Nanobody against a bacterial cytidine deaminase: what each replacement does at the interface

Target, cytidine deaminase (bacterial; possibly one domain of the full protein): MKKEFTFSYEHHSSKEELSAAQQKAVSASEEALTKAYAPYSKFKVGAALLLEDNTIILGSNQENKAYPSGLCAERVALFSYGAQKSEHKIKTLAICGDGDLLKDGDIFSPCGGCRQAMAEYTDIQGEPFEIIIKNGDGSFMIFDGIHQLLPFIFGSK
Binder, the starting nanobody: QVQLQESGGGLVQTGGSLRLSCKASGRTFRINAMAWSRQAPGKQREFVASITIRDGITYYSGSVKGRFTVSRDNAKETVYLQMNDLKPEDSAVYYCAAAEEIPIPGGAIIRFYWGRGTQVTVSS

In silico complex, binder last:
């Protein structure tokens, strides 16, 4: 079977170009980032789920000396959502990262485990949720769902 | 650092074919994907095609799908763009890009490198 895909995404230069709901999710992810426990990598990640009822569930990466025992920001947020048994679907997952390795023009990409968790919750709710990633230069990428994160975007200045 | 060098651009008639090459050099061991973008005068740069280095999975923009083919030669660290059935609207500077994946706990930083571009001109 030939594996060819067509994909698209939105690129926005600043938070002001986002909708009010998107801005809320992004701002929440930035708040969550400050709560990360990342003494080993020094790389902090914040995540925020915006639900249909406009409530927010936060996550931040929680590292462990034994790396497999840590948990990424996205999974902290998604698993908390799962445990709360909310009747509301996820509208948006906003993600941002901060650390010395992140340069202007860089993109933070969720790991394979986080991508699988996003796919699971997409399946559970029966529809994709929007994913917003803050780039290293402060711009934003918006995907219609987790399956559009791969690969990357080359079309904007 | 990663350096990218495009070649193979030129002038071609409508309906013709052209093959672009992009050679990567430098610290290439973490490059997980390479891509082609293009920019026509007065327009924004747009995605054309990409290929993952390990698995060879390809992606195409709708405007080129079925006419263009991206491929790779990992031993030469080179990616190709075969452009068939060329149209005047395909005229642009074609840029090669590479995505470096820099692992961090819980994810990766994706860093991009760009070539200087090669001109493709499709005449009526």
């Amino acid at each position: 079977m030939k594996k060819e895909f067509t994909f698209s995404y939105e690129h926005h230069s600043s938070k002001e170009e986002l909708s009010a709901a998107q801005q809320k999710a992004v701002s929440a992810s930035e708040e969550a980032l400050t709560k990360a426990y990342a003494p080993y990598s020094k790389f902090k990640v914040g995540a925020a789920l915006l639900l249909e009822d406009n409530t927010i569930i936060l996550g931040s990466n929680q590292e462990n000396k034994a790396y497999p025992s840590g948990l990424c920001a996205e999974r902290v947020a998604l698993f908390s959502y799962g445990a709360q048994k909310s009747e509301h679907k996820i509208k948006t997952l906003a993600i941002c990262g901060d650390g010395d390795l992140l340069k202007d023009g860089d993109i933070f990409s969720p790991c394979g485990g986080c991508r699988q968790a996003m796919a699971e919750y997409t399946d559970i709710q029966g529809e994709p949720f929007e994913i917003i990633i803050k780039n290293g230069d402060g711009s934003f990428m918006i995907f219609d769902g987790i399956h559009q994160l791969l690969p990357f975007i080359f079309g904007s200045k | 650092q990663v350096q990218l060098q495009e070649s193979g651009g030129g002038l071609v008639q409508t309906g013709g074919s052209l093959r672009l090459s992009c050679k990567a050099s430098g610290r290439t061991f973490r490059i997980n994907a390479m891509a082609w973008s293009r920019q026509a005068p007065g327009k924004q740069r747009e995605f054309v095609a990409s290929i993952t280095i390990r698995d060879g999975i390809t992606y195409y923009s709708g405007s080129v799908k079925g006419r263009f083919t991206v491929s790779r030669d990992n031993a030469k660290e080179t990616v190709y763009l075969q452009m068939n059935d060329l149209k005047p609207e395909d005229s642009a500077v074609y840029y090669c890009a590479a995505a470096e994946e820099i692992p961090i706990p819980g994810g990766a930083i994706i860093r991009f490198y760009w070539g200087r571009g090669t001109q493709v001109t499709v005449s009526s």

Cytidine deaminase converts cytidine to uridine. Nothing here comes from the lab: the structures are computed, and each effect is called from how a structure prediction model scores the interface. Numbering simply runs along each chain, so it isn't a standard antibody scheme.

The site has two halves. One is the target strand K3 to F7, with K2 just before it. Y60 in the binder's framework pairs with F5 there through backbone H-bonds, T58 in CDR2 H-bonds to the backbone of K3, and Y59 sits against F5 and F7. The other half is greasy with a charged rim: target F43, L101, L102, I107 and F108, plus K103 and D106. CDR3 covers it. I104 and I109 fill the greasy part, A108 and I110 pair with the backbones of S109 and I107, and R111 forms a salt bridge with D106. Target F154 lies between the halves, touched by A33, A35, F47, A97 and F112.

1. The first step is G56D + T58L, both in CDR2. For this binder, the pair is predicted to help binding, so both replacements enter the working design. G56 has no steady target contact, and D56 only grazes K3. T58 gives up its side-chain H-bond to the backbone of K3, while L58 rests against K2 and E4 and pairs with K3 and F5 through its own backbone. The extra strand pairing probably matters, but nothing separates the two replacements.

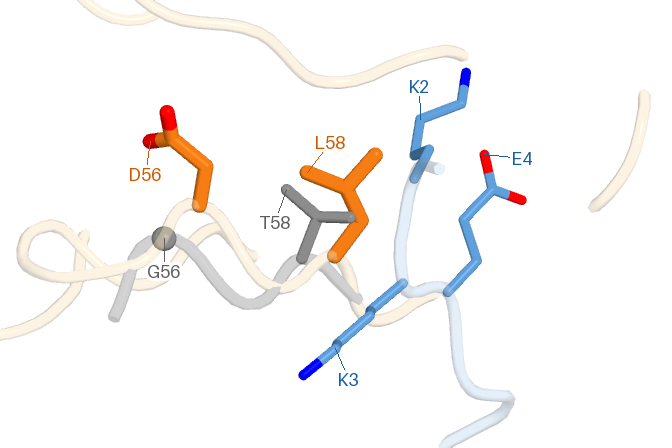
G56D and T58L near target K2, K3 and E4 (blue), with the old side chains in gray and the new ones in orange. Throughout, dashed lines are the polar contacts of just the one model drawn; the text counts only contacts that most of the models share.

2. Next is Y59F, also in CDR2. When it is introduced into the working design, predicted binding to the target holds about steady, and Y59 stays. The tyrosine touches F5 and L150; the phenylalanine touches F5, F7 and P151. The replacement removes only a hydroxyl, and the ring still has greasy neighbors, which likely explains the small effect.

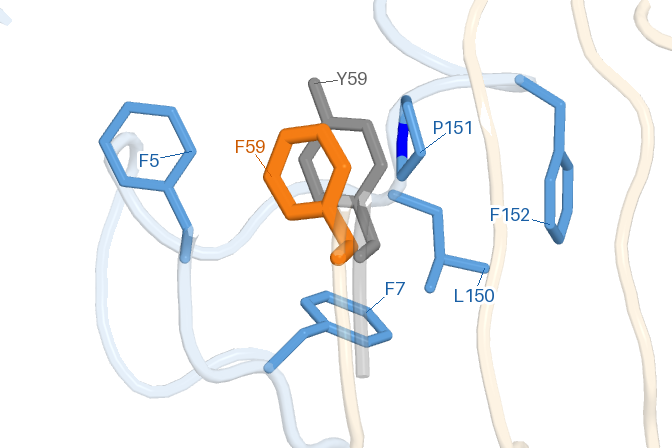
Y59F beside target F5, F7, L150, P151 and F152.

3. This step combines R54L in CDR2 with A108P in CDR3. Judged against the working design, the pair confers much weaker predicted binding and is dropped. R54 has no steady contact to lose. A108 does: its backbone pairs with that of S109. The model can't place the variant reliably, so there are no new contacts to read. Proline stiffens a backbone and often disturbs strand pairing, which makes A108P the likelier culprit, though the step doesn't isolate it.

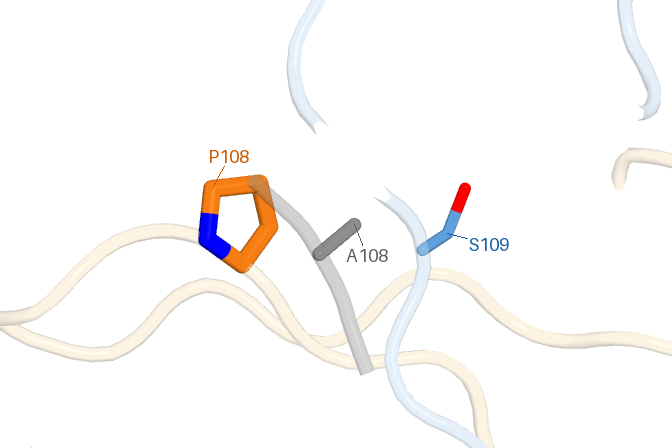
A108P laid onto the earlier design's pose, beside target S109.

4. Y59R + R111I changes one residue in CDR2 and one in CDR3. For this binder, the combination is predicted to hinder binding severely, so neither replacement is kept. Y59 touches F5 and L150, while R111 H-bonds to the backbone of L101 and forms a salt bridge with D106. The variant's placement is too uncertain to interpret. Isoleucine has no charge to answer D106, a plausible reason for the drop, but Y59R may contribute too.

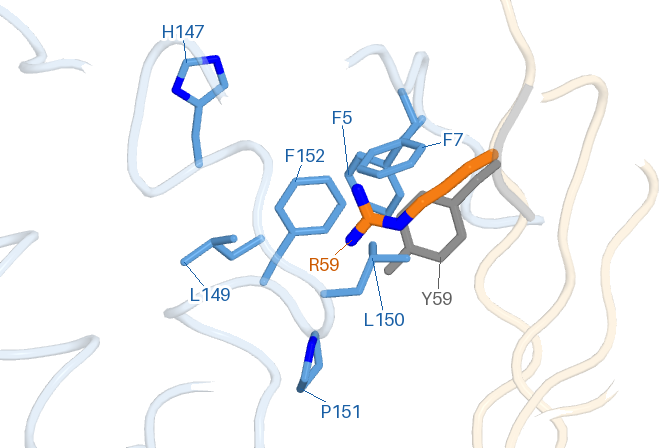
Y59R laid onto the earlier design's pose, near target F5, F7, H147, L149, L150, P151 and F152.

5. I109P + F112L sits entirely in CDR3. When the two are introduced into the working design, predicted binding to the target declines sharply, and both are discarded. I109 fills a space lined by F43, L101, L102 and D106; F112 lies against I107. The model finds no dependable arrangement for the new pair. Proline is a smaller, more rigid substitute for isoleucine, so poorer filling is a fair guess, with the share of F112L unknown.

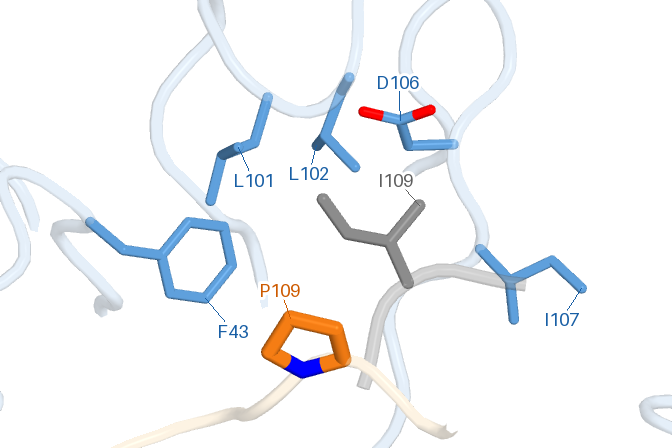
I109P near target F43, L101, L102, D106 and I107.

6. Here L58F in CDR2 joins G107P and F112Y in CDR3. Judged against the working design, the trio confers far poorer predicted binding, and the design stays unchanged. L58 contributes its contacts with K2 and E4 and its backbone pairing with K3 and F5. G107 brushes F108 through C111, and F112 touches I107. No trustworthy pose emerges for the variant. A rigid proline in place of a flexible glycine is one suspect among three.

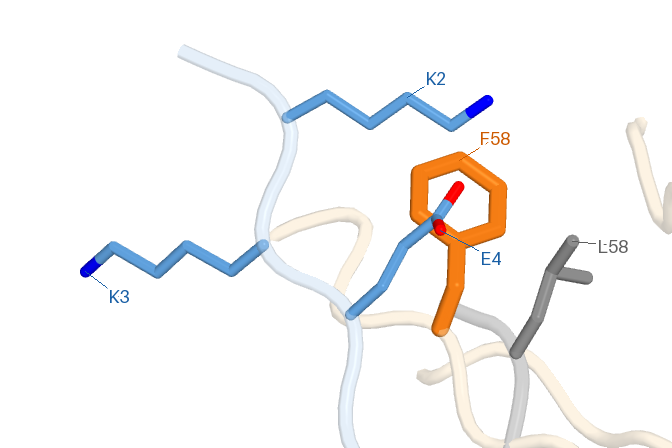
L58F near target K2, K3 and E4.

7. Y59D is tested alone. For this binder, it is predicted to be about binding-neutral, and the tyrosine stays. That is surprising from the contacts: Y59 touches F5 and L150, whereas D59 has no steady target contact. The pose also shifts, and F47 loses F7, I57 loses F5 and L58 loses K2. The listed contacts don't explain why the prediction holds up.

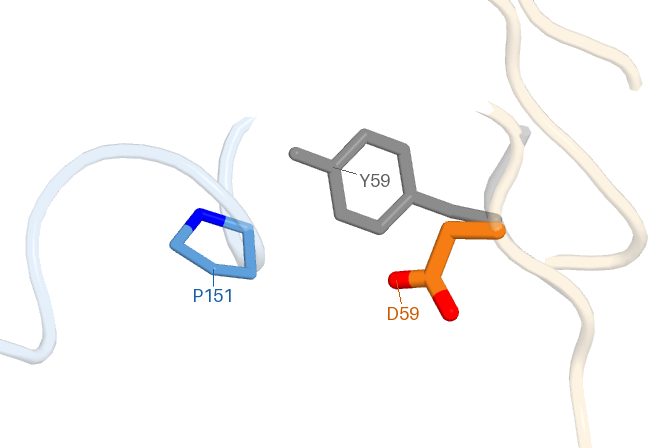
Y59D near target P151, with the old binder laid onto the new pose.

8. L58A + I104L trims one greasy residue in CDR2 and reshapes another in CDR3. When the pair is introduced into the working design, predicted binding stays about level, and neither replacement is carried forward. A58 loses the side-chain contacts with K2 and E4 but keeps the backbone pairing with K3 and F5. L104 touches F43 and F108 just as I104 does. The retained contacts probably account for the small change.

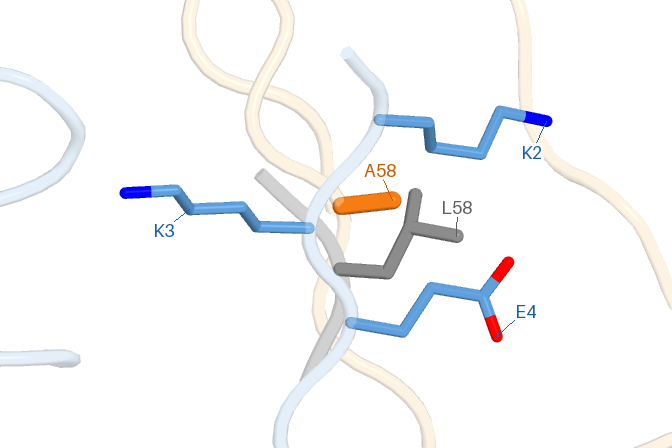
L58A near target K2, K3 and E4.

9. I110L + F112Y makes two conservative changes in CDR3. Judged against the working design, they confer weaker predicted binding together, and both are rejected. L110 keeps the backbone pairing with I107 and the contact with S109, and it adds F152 while losing side-chain contact with I107. Y112 still touches I107, as F112 does. With so much preserved, the contacts give no clear reason for the decline. One possibility is that tyrosine's hydroxyl suits this greasy spot less well.

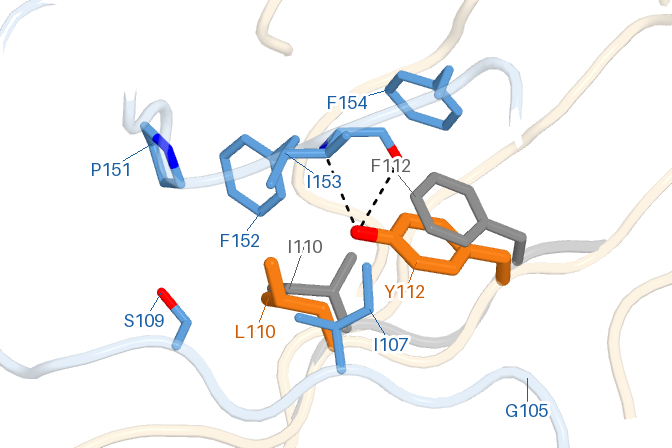
I110L and F112Y near target G105, I107, S109, P151, F152, I153 and F154.

10. I57V in CDR2 is paired with R111Y in CDR3. For this binder, the combination is predicted to hinder binding strongly, so the working design keeps I57 and R111. I57 rests against K3 and F5. R111 again brings its H-bond to the L101 backbone and its salt bridge with D106. The model doesn't settle on a pose for the variant. Since I57V is a small trim and tyrosine can't replace arginine's positive charge, R111Y is the more likely cause, though not a proven one.

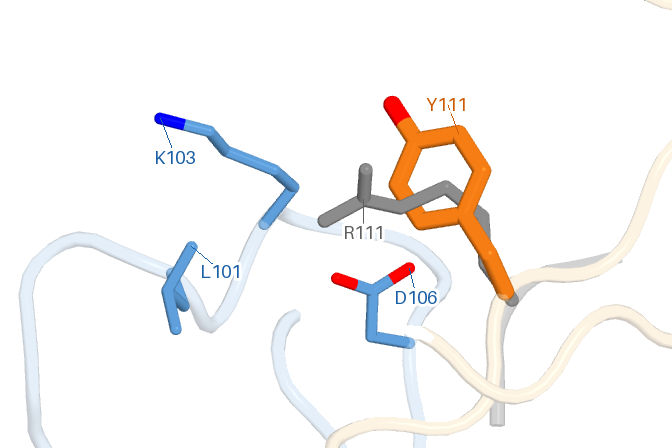
R111Y laid onto the earlier design's pose, near target L101, K103 and D106.

11. G106P is a single replacement in CDR3. When it is introduced into the working design, predicted binding to the target improves, and P106 is carried forward. G106 offers a backbone pairing with C111. P106 gives that up and lies against F43, V45 and F108 instead. Glycine has no side chain to cover these greasy residues and proline does, which is the likely gain.

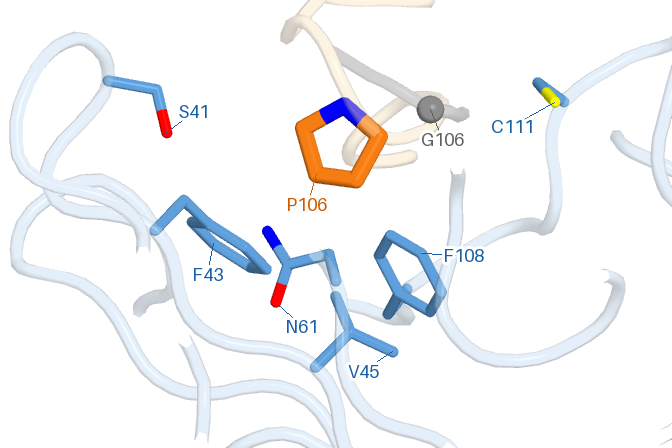
G106P near target S41, F43, V45, N61, F108 and C111.

12. I57N in CDR2 comes with E101Q in CDR3. Judged against the working design, the pair confers essentially no change in predicted binding, and neither is adopted. N57 still touches F5, as I57 does. Neither E101 nor Q101 has a steady target contact. L58 loses its contact with K2, apparently at little cost.

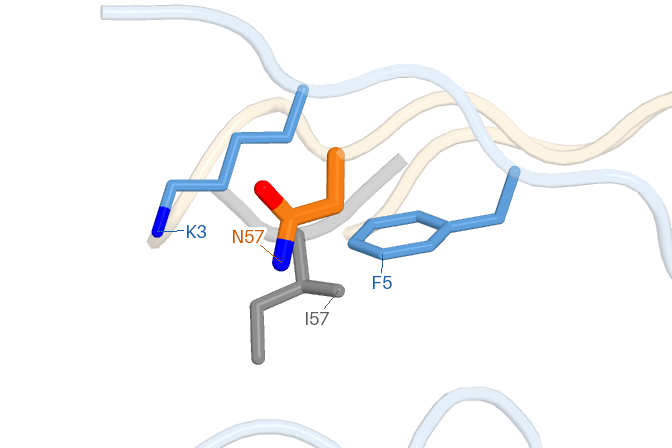
I57N, from the step that also carries E101Q, beside target K3 and F5.

13. I57N is now tried without a partner. For this binder, it is also predicted to be roughly binding-neutral, so I57 remains. The picture matches the previous step: N57 keeps F5, and L58 again loses K2. Keeping the F5 contact may be why a polar side chain is tolerated here.

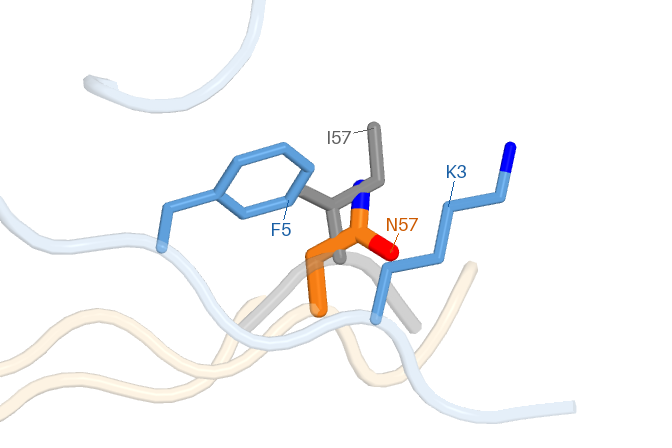
I57N as a lone replacement, beside target K3 and F5.

14. Y59L + A99L + R111Y spans CDR2 and CDR3. When the three are introduced into the working design, predicted binding falls steeply, and all are left out. Y59 touches F5, A99 just reaches F152, and R111 holds L101 and D106. The variant can't be positioned with confidence. Losing the arginine's charge opposite D106 is again a reasonable suspicion, but three changes at once leave the blame shared.

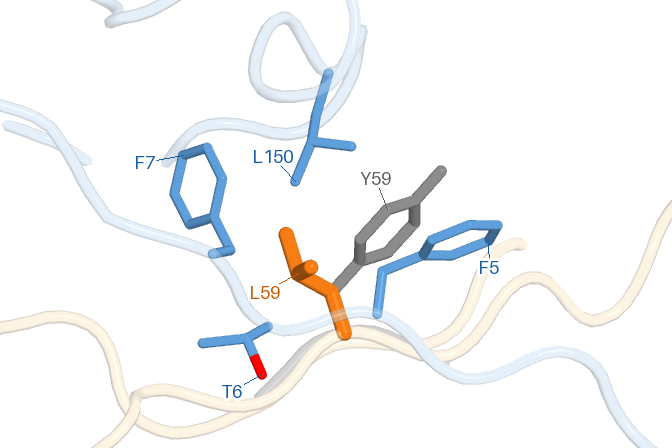
Y59L laid onto the earlier design's pose, near target F5, T6, F7 and L150.

15. I57N + A99V + E101Q adds one CDR3 replacement to the pair from step 12. Judged against the working design, the trio confers improved predicted binding, and all three are carried forward. N57 keeps F5 and now H-bonds through its side chain to the backbone of K3. Q101 lightly meets I153 and F154, and F47 gains Y9. V99 itself has no steady target contact. Since I57N + E101Q alone is neutral, adding A99V makes the difference in this context, but its own contacts don't show how.

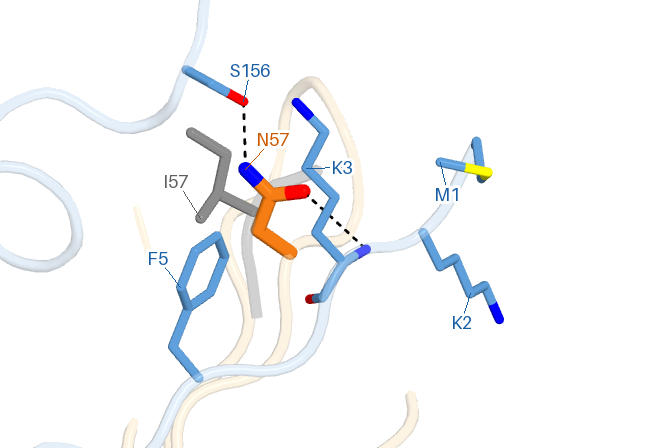
I57N, from the step with A99V and E101Q, near target M1, K2, K3, F5 and S156.

16. N57D + L58Q changes two neighbors in CDR2. For this binder, the pair is predicted to hinder binding, and the working design keeps N57 and L58. D57 touches K3 and F5 but lacks N57's side-chain H-bond to the K3 backbone. Q58 retains both the backbone pairing with K3 and F5 and the contact with E4. The lost H-bond is the clearest difference, so it may explain the decline, though L58Q isn't ruled out.

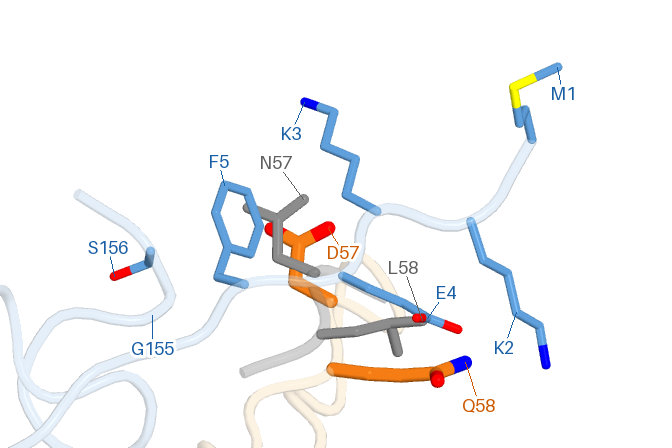
N57D and L58Q near target M1, K2, K3, E4, F5, G155 and S156.

17. P103E + I104F changes two adjacent residues in CDR3. When the pair is introduced into the working design, predicted binding to the target improves, and both replacements are kept. I104 touches F43 and F108; F104 keeps both and adds L101. P103 has no steady contact, while E103 comes within light reach of K157, an oppositely charged partner. P106 shifts from V45 and F108 toward S41. The larger aromatic side chain plausibly fills the greasy surface better, but the two replacements aren't separated.

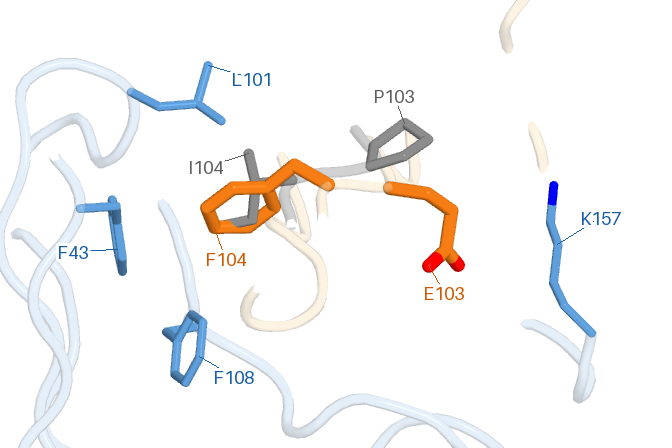
P103E and I104F near target F43, L101, F108 and K157.

The working design after step 17 is the best overall, and its predicted binding is far stronger than the starting nanobody's. It carries G56D, I57N, T58L, A99V, E101Q, P103E, I104F and G106P.

Final binder: QVQLQESGGGLVQTGGSLRLSCKASGRTFRINAMAWSRQAPGKQREFVASITIRDDNLYYSGSVKGRFTVSRDNAKETVYLQMNDLKPEDSAVYYCAAVEQIEFPPGAIIRFYWGRGTQVTVSS

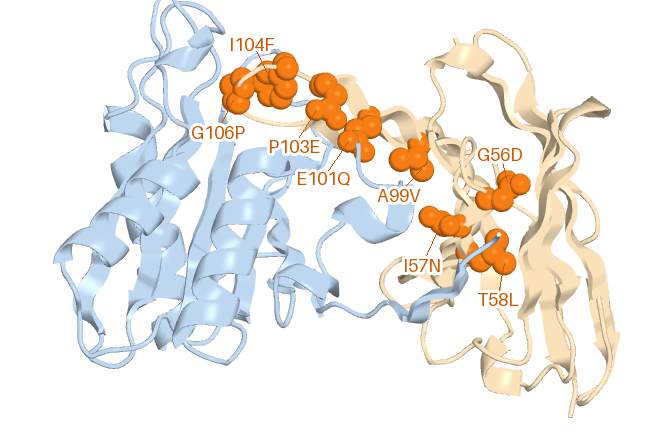
The whole final complex, with the target in pale blue, the binder in pale orange and the side chains that differ from the start as orange spheres.

So what does this target want from a binder? Along the K3 to F7 strand, the predictions favor backbone pairing from positions 58 and 60. Leucine at 58 is the version carried forward, but alanine costs little when paired with I104L, so the side chain looks secondary. Position 57 takes isoleucine or asparagine; be wary of aspartate, seen only alongside L58Q. Position 59 is forgiving, since phenylalanine and aspartate are each neutral alone.

CDR3 is more demanding. Favor greasy side chains facing F43, L101 and F108: isoleucine at 109, phenylalanine at 104 and proline at 106, the last backed by a solo test. Don't read that as a license for proline elsewhere, because steps placing it at 107, 108 or 109 all fare far worse, albeit with partners. Keep phenylalanine at 112, since every step that changes it loses ground, again in company. Above all, keep arginine at 111 opposite D106. Every step that removes it is predicted to be much worse, although none tests it alone.